# Designing a minibinder for an HTH hxlR-type domain

Our target is an HTH hxlR-type domain-containing protein from unclassified Acidobacteriota.

Target sequence: MRLSECPVRPAIDVIEGKWKPILVNALKLRPLRFGQLQRHAPEATRKVLTEQLRELEEDQIVFRRTFGHAWEGVEYELTRYGRTLVPVLTLMAKWGKKHKKLMGPKKSLG

Starting binder sequence: MKAKEARREIERLYKNMSPRAVDEIIMLLLQYLEESENDDLVPVVMLLVKLQMEPNIEKSKKIVKKLIKEVEKLEKKEEQ

Structure prediction before any mutation:
């Protein structure tokens, strides 16, 4: 199988970014403002979070909407298409949990 | 929520399918998937992804019918 024929590669490309899976999961139930998203990813800088949200917008996973007047803020929401990633990421998270347990305490506090 | 509760609510919504009922089923299953400790969730995930993209209500009914069967299997495992 050539790399260009690998069907998982496009999925990896969409979620590639340290915070993108966290952002998609945070948006699963309702739209959120930037500050609310920041609380789900407290280790991310504002710059990185903004950049990854823009990339998710480019991939049609989320969209931004202005809420009332501009000073009242911006909300992010999953598109209908983007919402289909949530159950996929849920399975990936369950797999990752099992993998971490299998590997044991390979890394202590870092 | 457990699979039994999910199955019963999906069956209730299935009796009078509408776009709103489909949305409720999707949200219900997303919650179930997050909370579930079942090992065999892949069939439900695949059907849910398909349902989320299906615009035709009659095709959505067929997908939901399959979802009910898969959730029933999970219900049996949870009762053990």
């Amino acid at each position: 199988m050539r790399l260009s024929e690998c069907p998982v590669r496009p999925a990896i490309d969409v979620i590639e970014g340290k915070w993108k899976p966290i952002l998609v999961n945070a948006l699963k139930l309702r739209p959120l403002r930037f500050g609310q998203l920041q609380r789900h990813a407290p280790e991310a800088t504002r710059k990185v979070l903004t950049e990854q949200l823009r990339e998710l917008e480019e991939d049609q996973i989320v969209f931004r909407r202005t809420f009332g007047h501009a000073w009242e803020g911006v909300e992010y929401e999953l598109t209908r298409y983007g919402r289909t990633l949530v159950p996929v990421l849920t399975l990936m998270a369950k797999w990752g949990k099992k993998h971490k347990k299998l590997m044991g305490p390979k890394k202590s506090l870092g | 929520m457990k699979a039994k509760e999910a199955r019963r609510e999906i069956e209730r919504l299935y009796k009078n399918m509408s776009p709103r009922a489909v949305d409720e089923i999707i949200m219900l299953l997303l919650q179930y998937l997050e909370e579930s400790e079942n090992d065999d969730l892949v069939p439900v995930v695949m059907l849910l992804v398909k349902l989320q993209m299906e615009p035709n209500i009659e095709k959505s009914k067929k997908i939901v019918k399959k979802l009910i069967k898969e959730v029933e299997k999970l219900e049996k495992k949870e009762e053990q």

Every structure and binding change we discuss is predicted by a model, not measured.

## The binder's third helix

With Q52T in place, our first trial is predicted to bind worse than the starting design, which remains our reference, the best so far. The binder's Q52 rests against target T84, and its backbone hydrogen-bonds to target R80. The mutant has no reliable docked structure, but short, branched threonine may lack the reach this position needs.

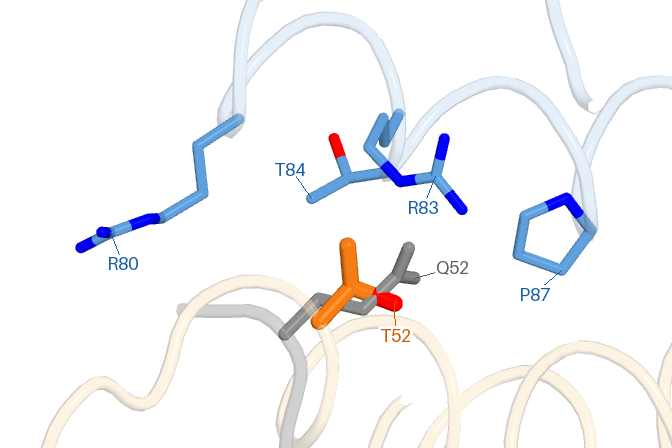
Q52T beside target R80, R83, T84 and P87, with the old side chain gray, the new one orange and target residues blue. Each close-up shows one of several predicted models, with close polar atoms joined by dashes; the text follows the consensus of the predictions, so the two can differ.

In trial 2, the model suggests that V42T leaves affinity about where it was. Valine sits against target L91, whereas the similarly sized, more polar threonine only grazes it. That contact seems to matter little, and we keep valine.

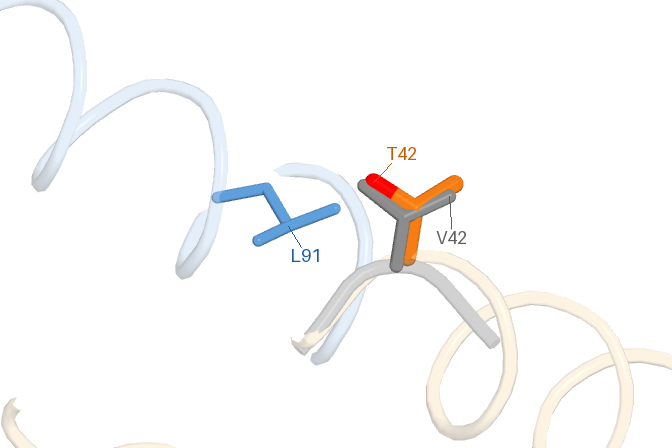
V42T beside target L91.

Trial 3, V49Q, is predicted to be favorable. Valine hardly reaches target T84, P87 and V88. The longer glutamine lies against T84 and hydrogen-bonds to its backbone, a likely source of the gain. Elsewhere, binder L41 picks up target L91, while binder Q52 loses its bond to target R80. This becomes the reference.

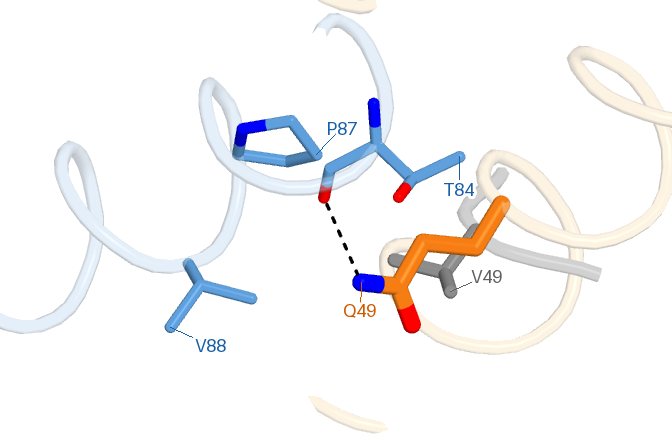
V49Q with target T84, P87 and V88.

## The second helix and its neighbors

As a result of M27R and L30M in trial 4, predicted affinity is neither gained nor lost to any real degree. Arginine gives up methionine's packing on target L29, and M30 keeps target V86 but not P87. Binder Q52 recovers its bond to target R80, perhaps compensating. The reference stands.

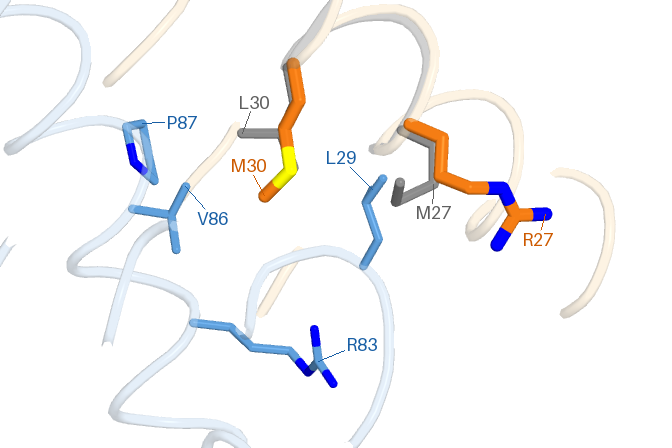
M27R and L30M with target L29, R83, V86 and P87.

When we make D23E in trial 5, modelled affinity is essentially preserved. Aspartate has no lasting contact here, and the longer glutamate forms a salt bridge with target R83. So an extra charge pair need not pay off, possibly because water competes for both partners. We stay with aspartate.

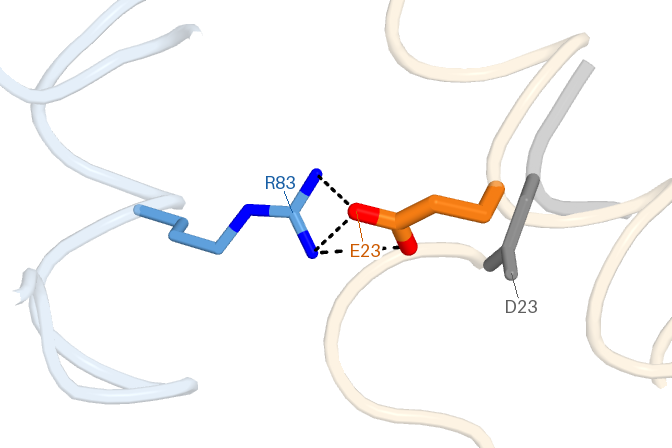
D23E beside target R83.

For trial 6, the model says A3K with L41D greatly weakens the interface. Binder A3, in the first helix, has no stable target contact, but L41, in the third, lies against target L91 and K94. No dependable complex emerges. Putting a charge against that leucine is my main suspect, though the mutations are not separated.

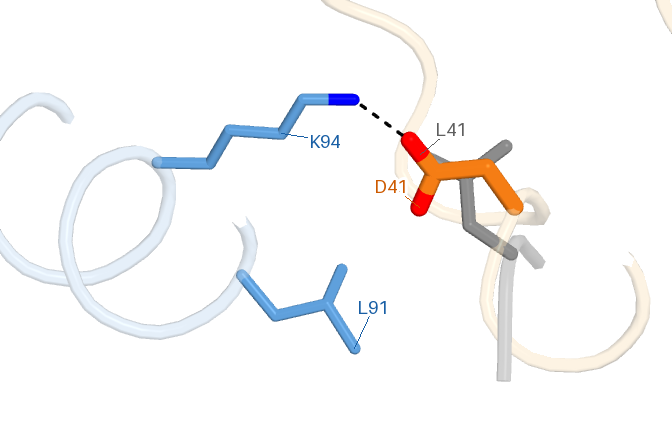
L41D with target L91 and K94.

With L30A and E34D in place, trial 7 is expected to bind far worse. Binder L30 covers target V86 and P87, while E34 forms a salt bridge with target K28 and a backbone hydrogen bond to K94. The model cannot place the mutant with confidence. Both side chains shrink, so lost packing, lost reach or both could be responsible.

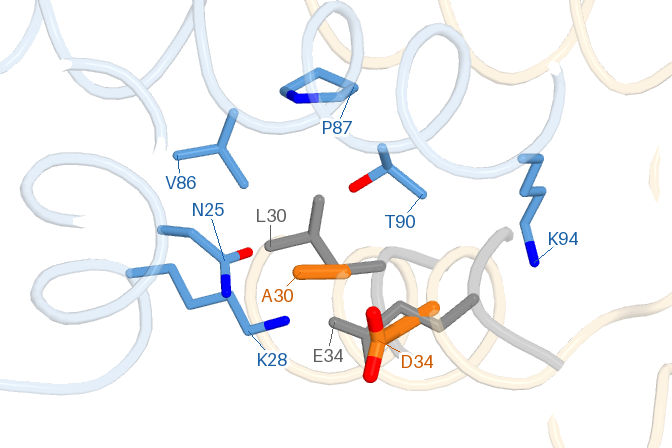
L30A and E34D among target N25, K28, V86, P87, T90 and K94.

## The end of the third helix

In trial 8, the model suggests that Q52M with P55Q leaves affinity much higher than before. In the reference, Q52 touches target T84 and hydrogen-bonds to the backbone of R83. Methionine trades that bond for packing across R83, T84 and P87. In the following loop, Q55 settles against target R80, which proline only brushes. Broader packing plausibly explains the gain, though we cannot divide the credit. Both mutations enter the reference.

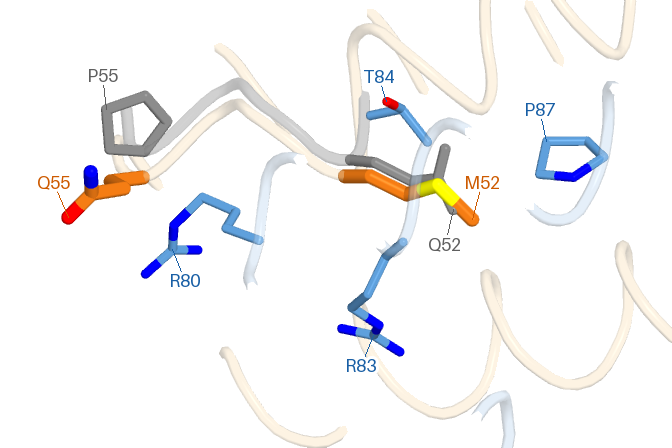
Q52M and P55Q with target R80, R83, T84 and P87.

## Along both helices and the connecting loop

Trial 9, L33Y, is predicted to be strongly unfavorable. Binder L33, in the second helix, hydrogen-bonds to target K94 through its backbone. Tyrosine could do that too, so this contact does not explain why the model finds no convincing complex. The larger ring may simply not fit.

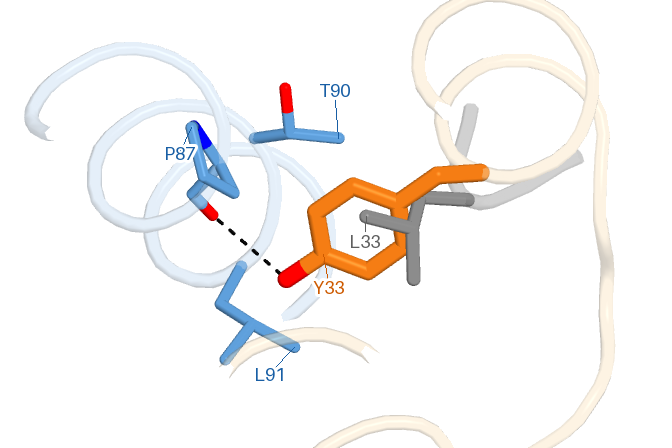
L33Y near target P87, T90 and L91.

As a result of S36I, Q49Y, M53E and Q55E in trial 10, much predicted affinity is lost. In the reference, the backbone of loop residue S36 bonds to target K94, Q49 bonds to target T84, M53 lies across target R80, Y81 and T84, and Q55 meets R80. The mutant's placement is uncertain. Tyrosine cannot copy glutamine's bonding geometry, and glutamate is a poor substitute for methionine's nonpolar surface, but no single cause is isolated.

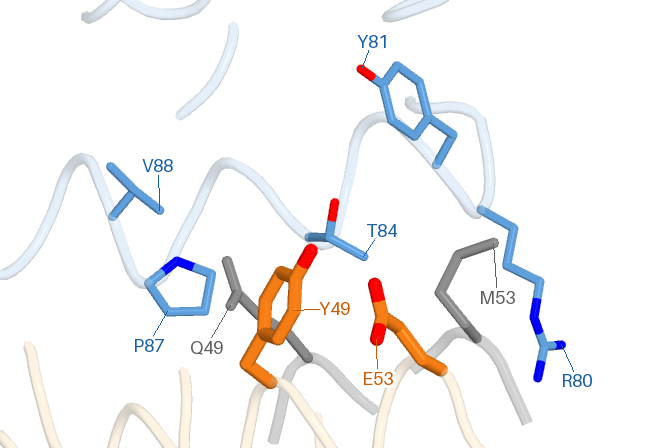
Q49Y and M53E with target R80, Y81, T84, P87 and V88.

When trial 11 brings in V42P, V45N, L48E and Q49L, modelled affinity falls steeply. Along the third helix, V42 skims target L91, V45 contacts P87 and L91, and L48 contacts P87. There is no trustworthy complex to inspect. Proline may distort the helix, two polar groups replace nonpolar packing, and leucine cannot make Q49's hydrogen bond to target T84.

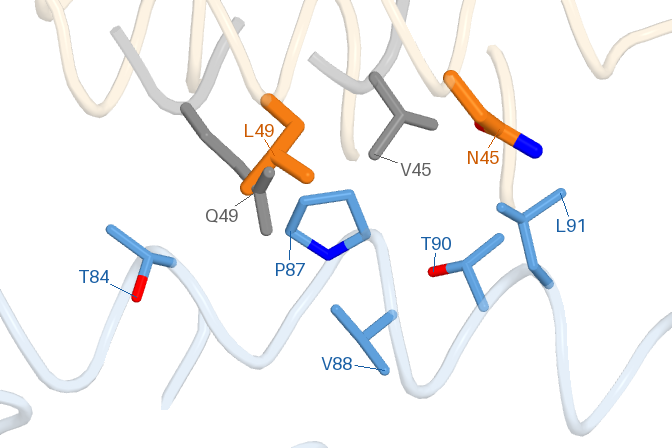
V45N and Q49L with target T84, P87, V88, T90 and L91.

For trial 12, the model says L30E with S36M severely weakens the interface. Binder L30 normally packs against target V86 and P87, and the S36 backbone bonds to target K94. Again the binder is not reliably docked. A charge probably suits that nonpolar patch badly, though replacing serine could also disturb the loop.

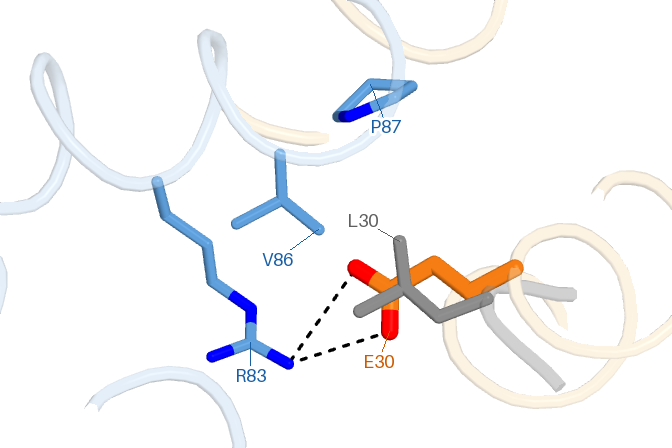
L30E near target R83, V86 and P87.

With M27R, L30M, N38Q and N56D in place, trial 13 is predicted to bind better. Arginine now preserves the packing on target L29 and adds a hydrogen bond to its backbone. M30 again holds target V86 without P87. Loop positions 38 and 56 make no persistent target contact before or after. Remember that M27R and L30M together are neutral in trial 4, so the difference may come from these loop mutations or from the M52 and Q55 acquired since. All four carry forward into the reference.

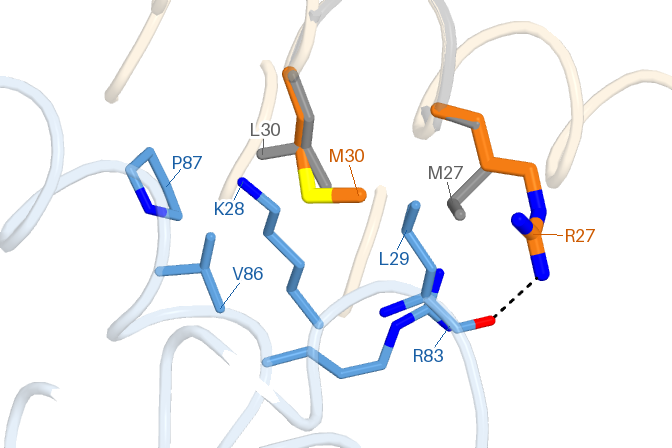
M27R and L30M with target K28, L29, R83, V86 and P87.

## Around the target's lysines

In trial 14, the model suggests that D23N, E34D, D39A and L41Q leave affinity far lower. In the current reference, D23 forms a salt bridge with target R83 and D39 with target K98, and both bridges disappear. D34 still pairs with target K28 but loses the backbone bond to K94, and Q41 scarcely meets target L91 and K94. Binder R27 also lets go of target L29, and M53 of target Y81. The loosening is widespread, so we cannot blame one mutation.

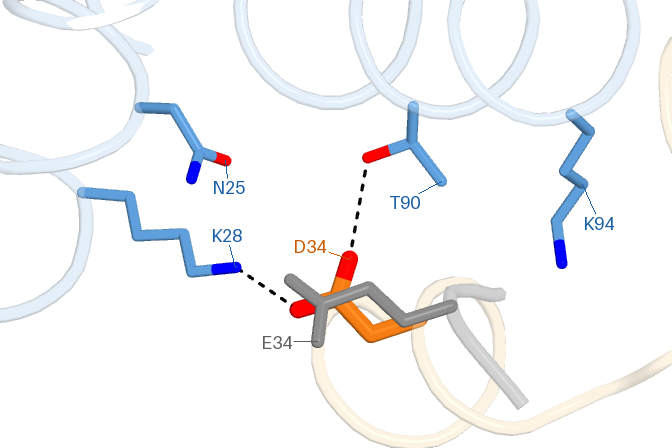
E34D with target N25, K28, T90 and K94.

Trial 15, combining I26L, L41V, L48I and E54D, is predicted to be very unfavorable. Binder I26 and E54 only lightly touch target R83 and R80, respectively, while L41 packs against target L91 and K94, and L48 against P87. These swaps look conservative, yet no credible complex results. Side-chain length and branching may matter at the two leucines, beyond being nonpolar.

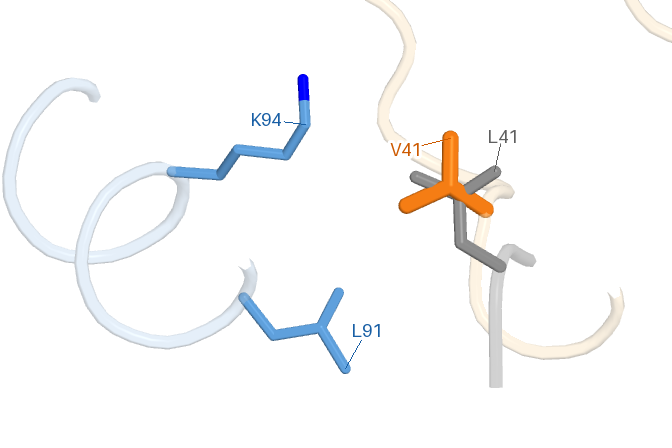
L41V beside target L91 and K94.

As a result of E34K in trial 16, a great deal of predicted affinity is lost. The backbone bond to target K94 survives, but the salt bridge with target K28 gives way to two positive charges close together. This lone mutation points fairly directly to a need for charge complementarity.

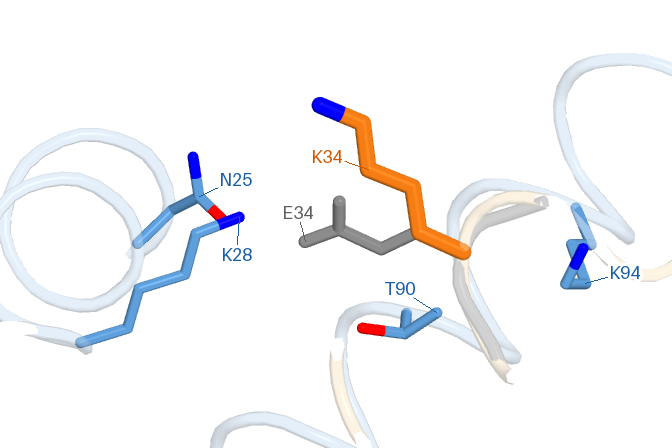
E34K with target N25, K28, T90 and K94.

When trial 17 introduces E35R, S36E, L41T and E54K, modelled affinity drops sharply. Binder E35 and E54 sit at the fringes of target K94 and R80, respectively, so reversing their charges could cause repulsion. Threonine also offers less nonpolar surface than L41 to target L91 and K94, and replacing S36 might shift its backbone bond to K94. Without a well-defined complex, these remain guesses, and the reference stands.

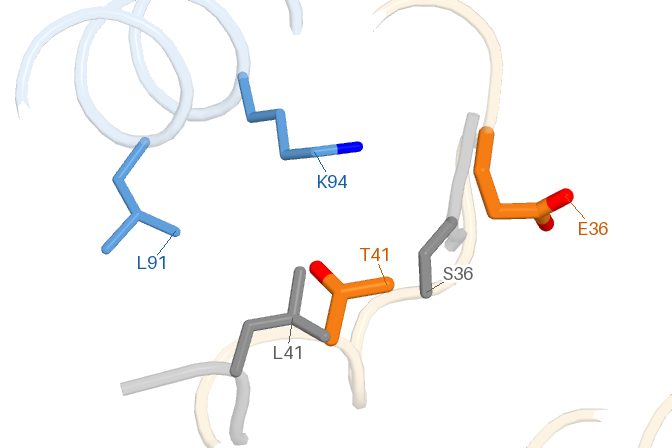
S36E and L41T with target L91 and K94.

## The whole interface

Our best design is the one from trial 13, carrying M27R, L30M, N38Q, V49Q, Q52M, P55Q and N56D. Its interface is confidently modelled, and it is predicted to bind far better than the start.

Final binder sequence: MKAKEARREIERLYKNMSPRAVDEIIRLLMQYLEESEQDDLVPVVMLLQKLMMEQDIEKSKKIVKKLIKEVEKLEKKEEQ

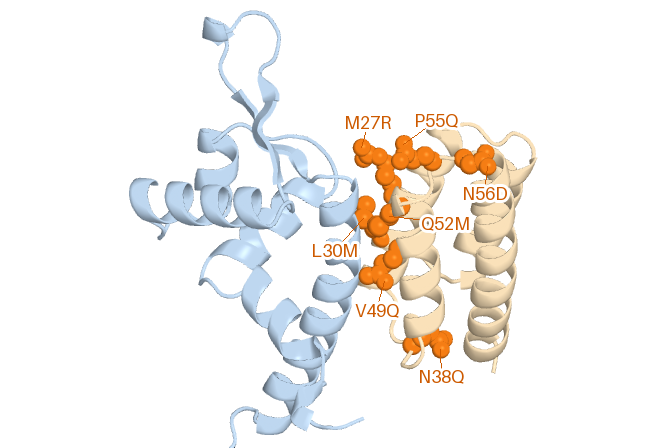
The final complex, with the target pale blue, the binder pale orange and side chains that differ from the start as orange spheres.

So what does this target want? The predictions favor nonpolar side chains along its V86, P87 and L91, supplied by binder M30, L41, V45 and L48. Around target R80 to T84, they favor reach: glutamine at 49 for a hydrogen bond, methionines at 52 and 53 for packing, and glutamine at 55. Binder R27 bonds to the backbone of target L29, although its own contribution is unresolved.

The favored design also meets target R83, K28 and K98 with acidic D23, E34 and D39, the evidence being clearest at 34. The backbones of binder residues 33, 34 and 36 hold target K94.

The predictions argue against lysine at 34, tyrosine at 33 and threonine at 52. More tentatively, since those mutations come in groups, they argue against replacing L41 or S36, shortening E34, or putting charged or polar groups on the nonpolar contacts at 30, 45 and 48.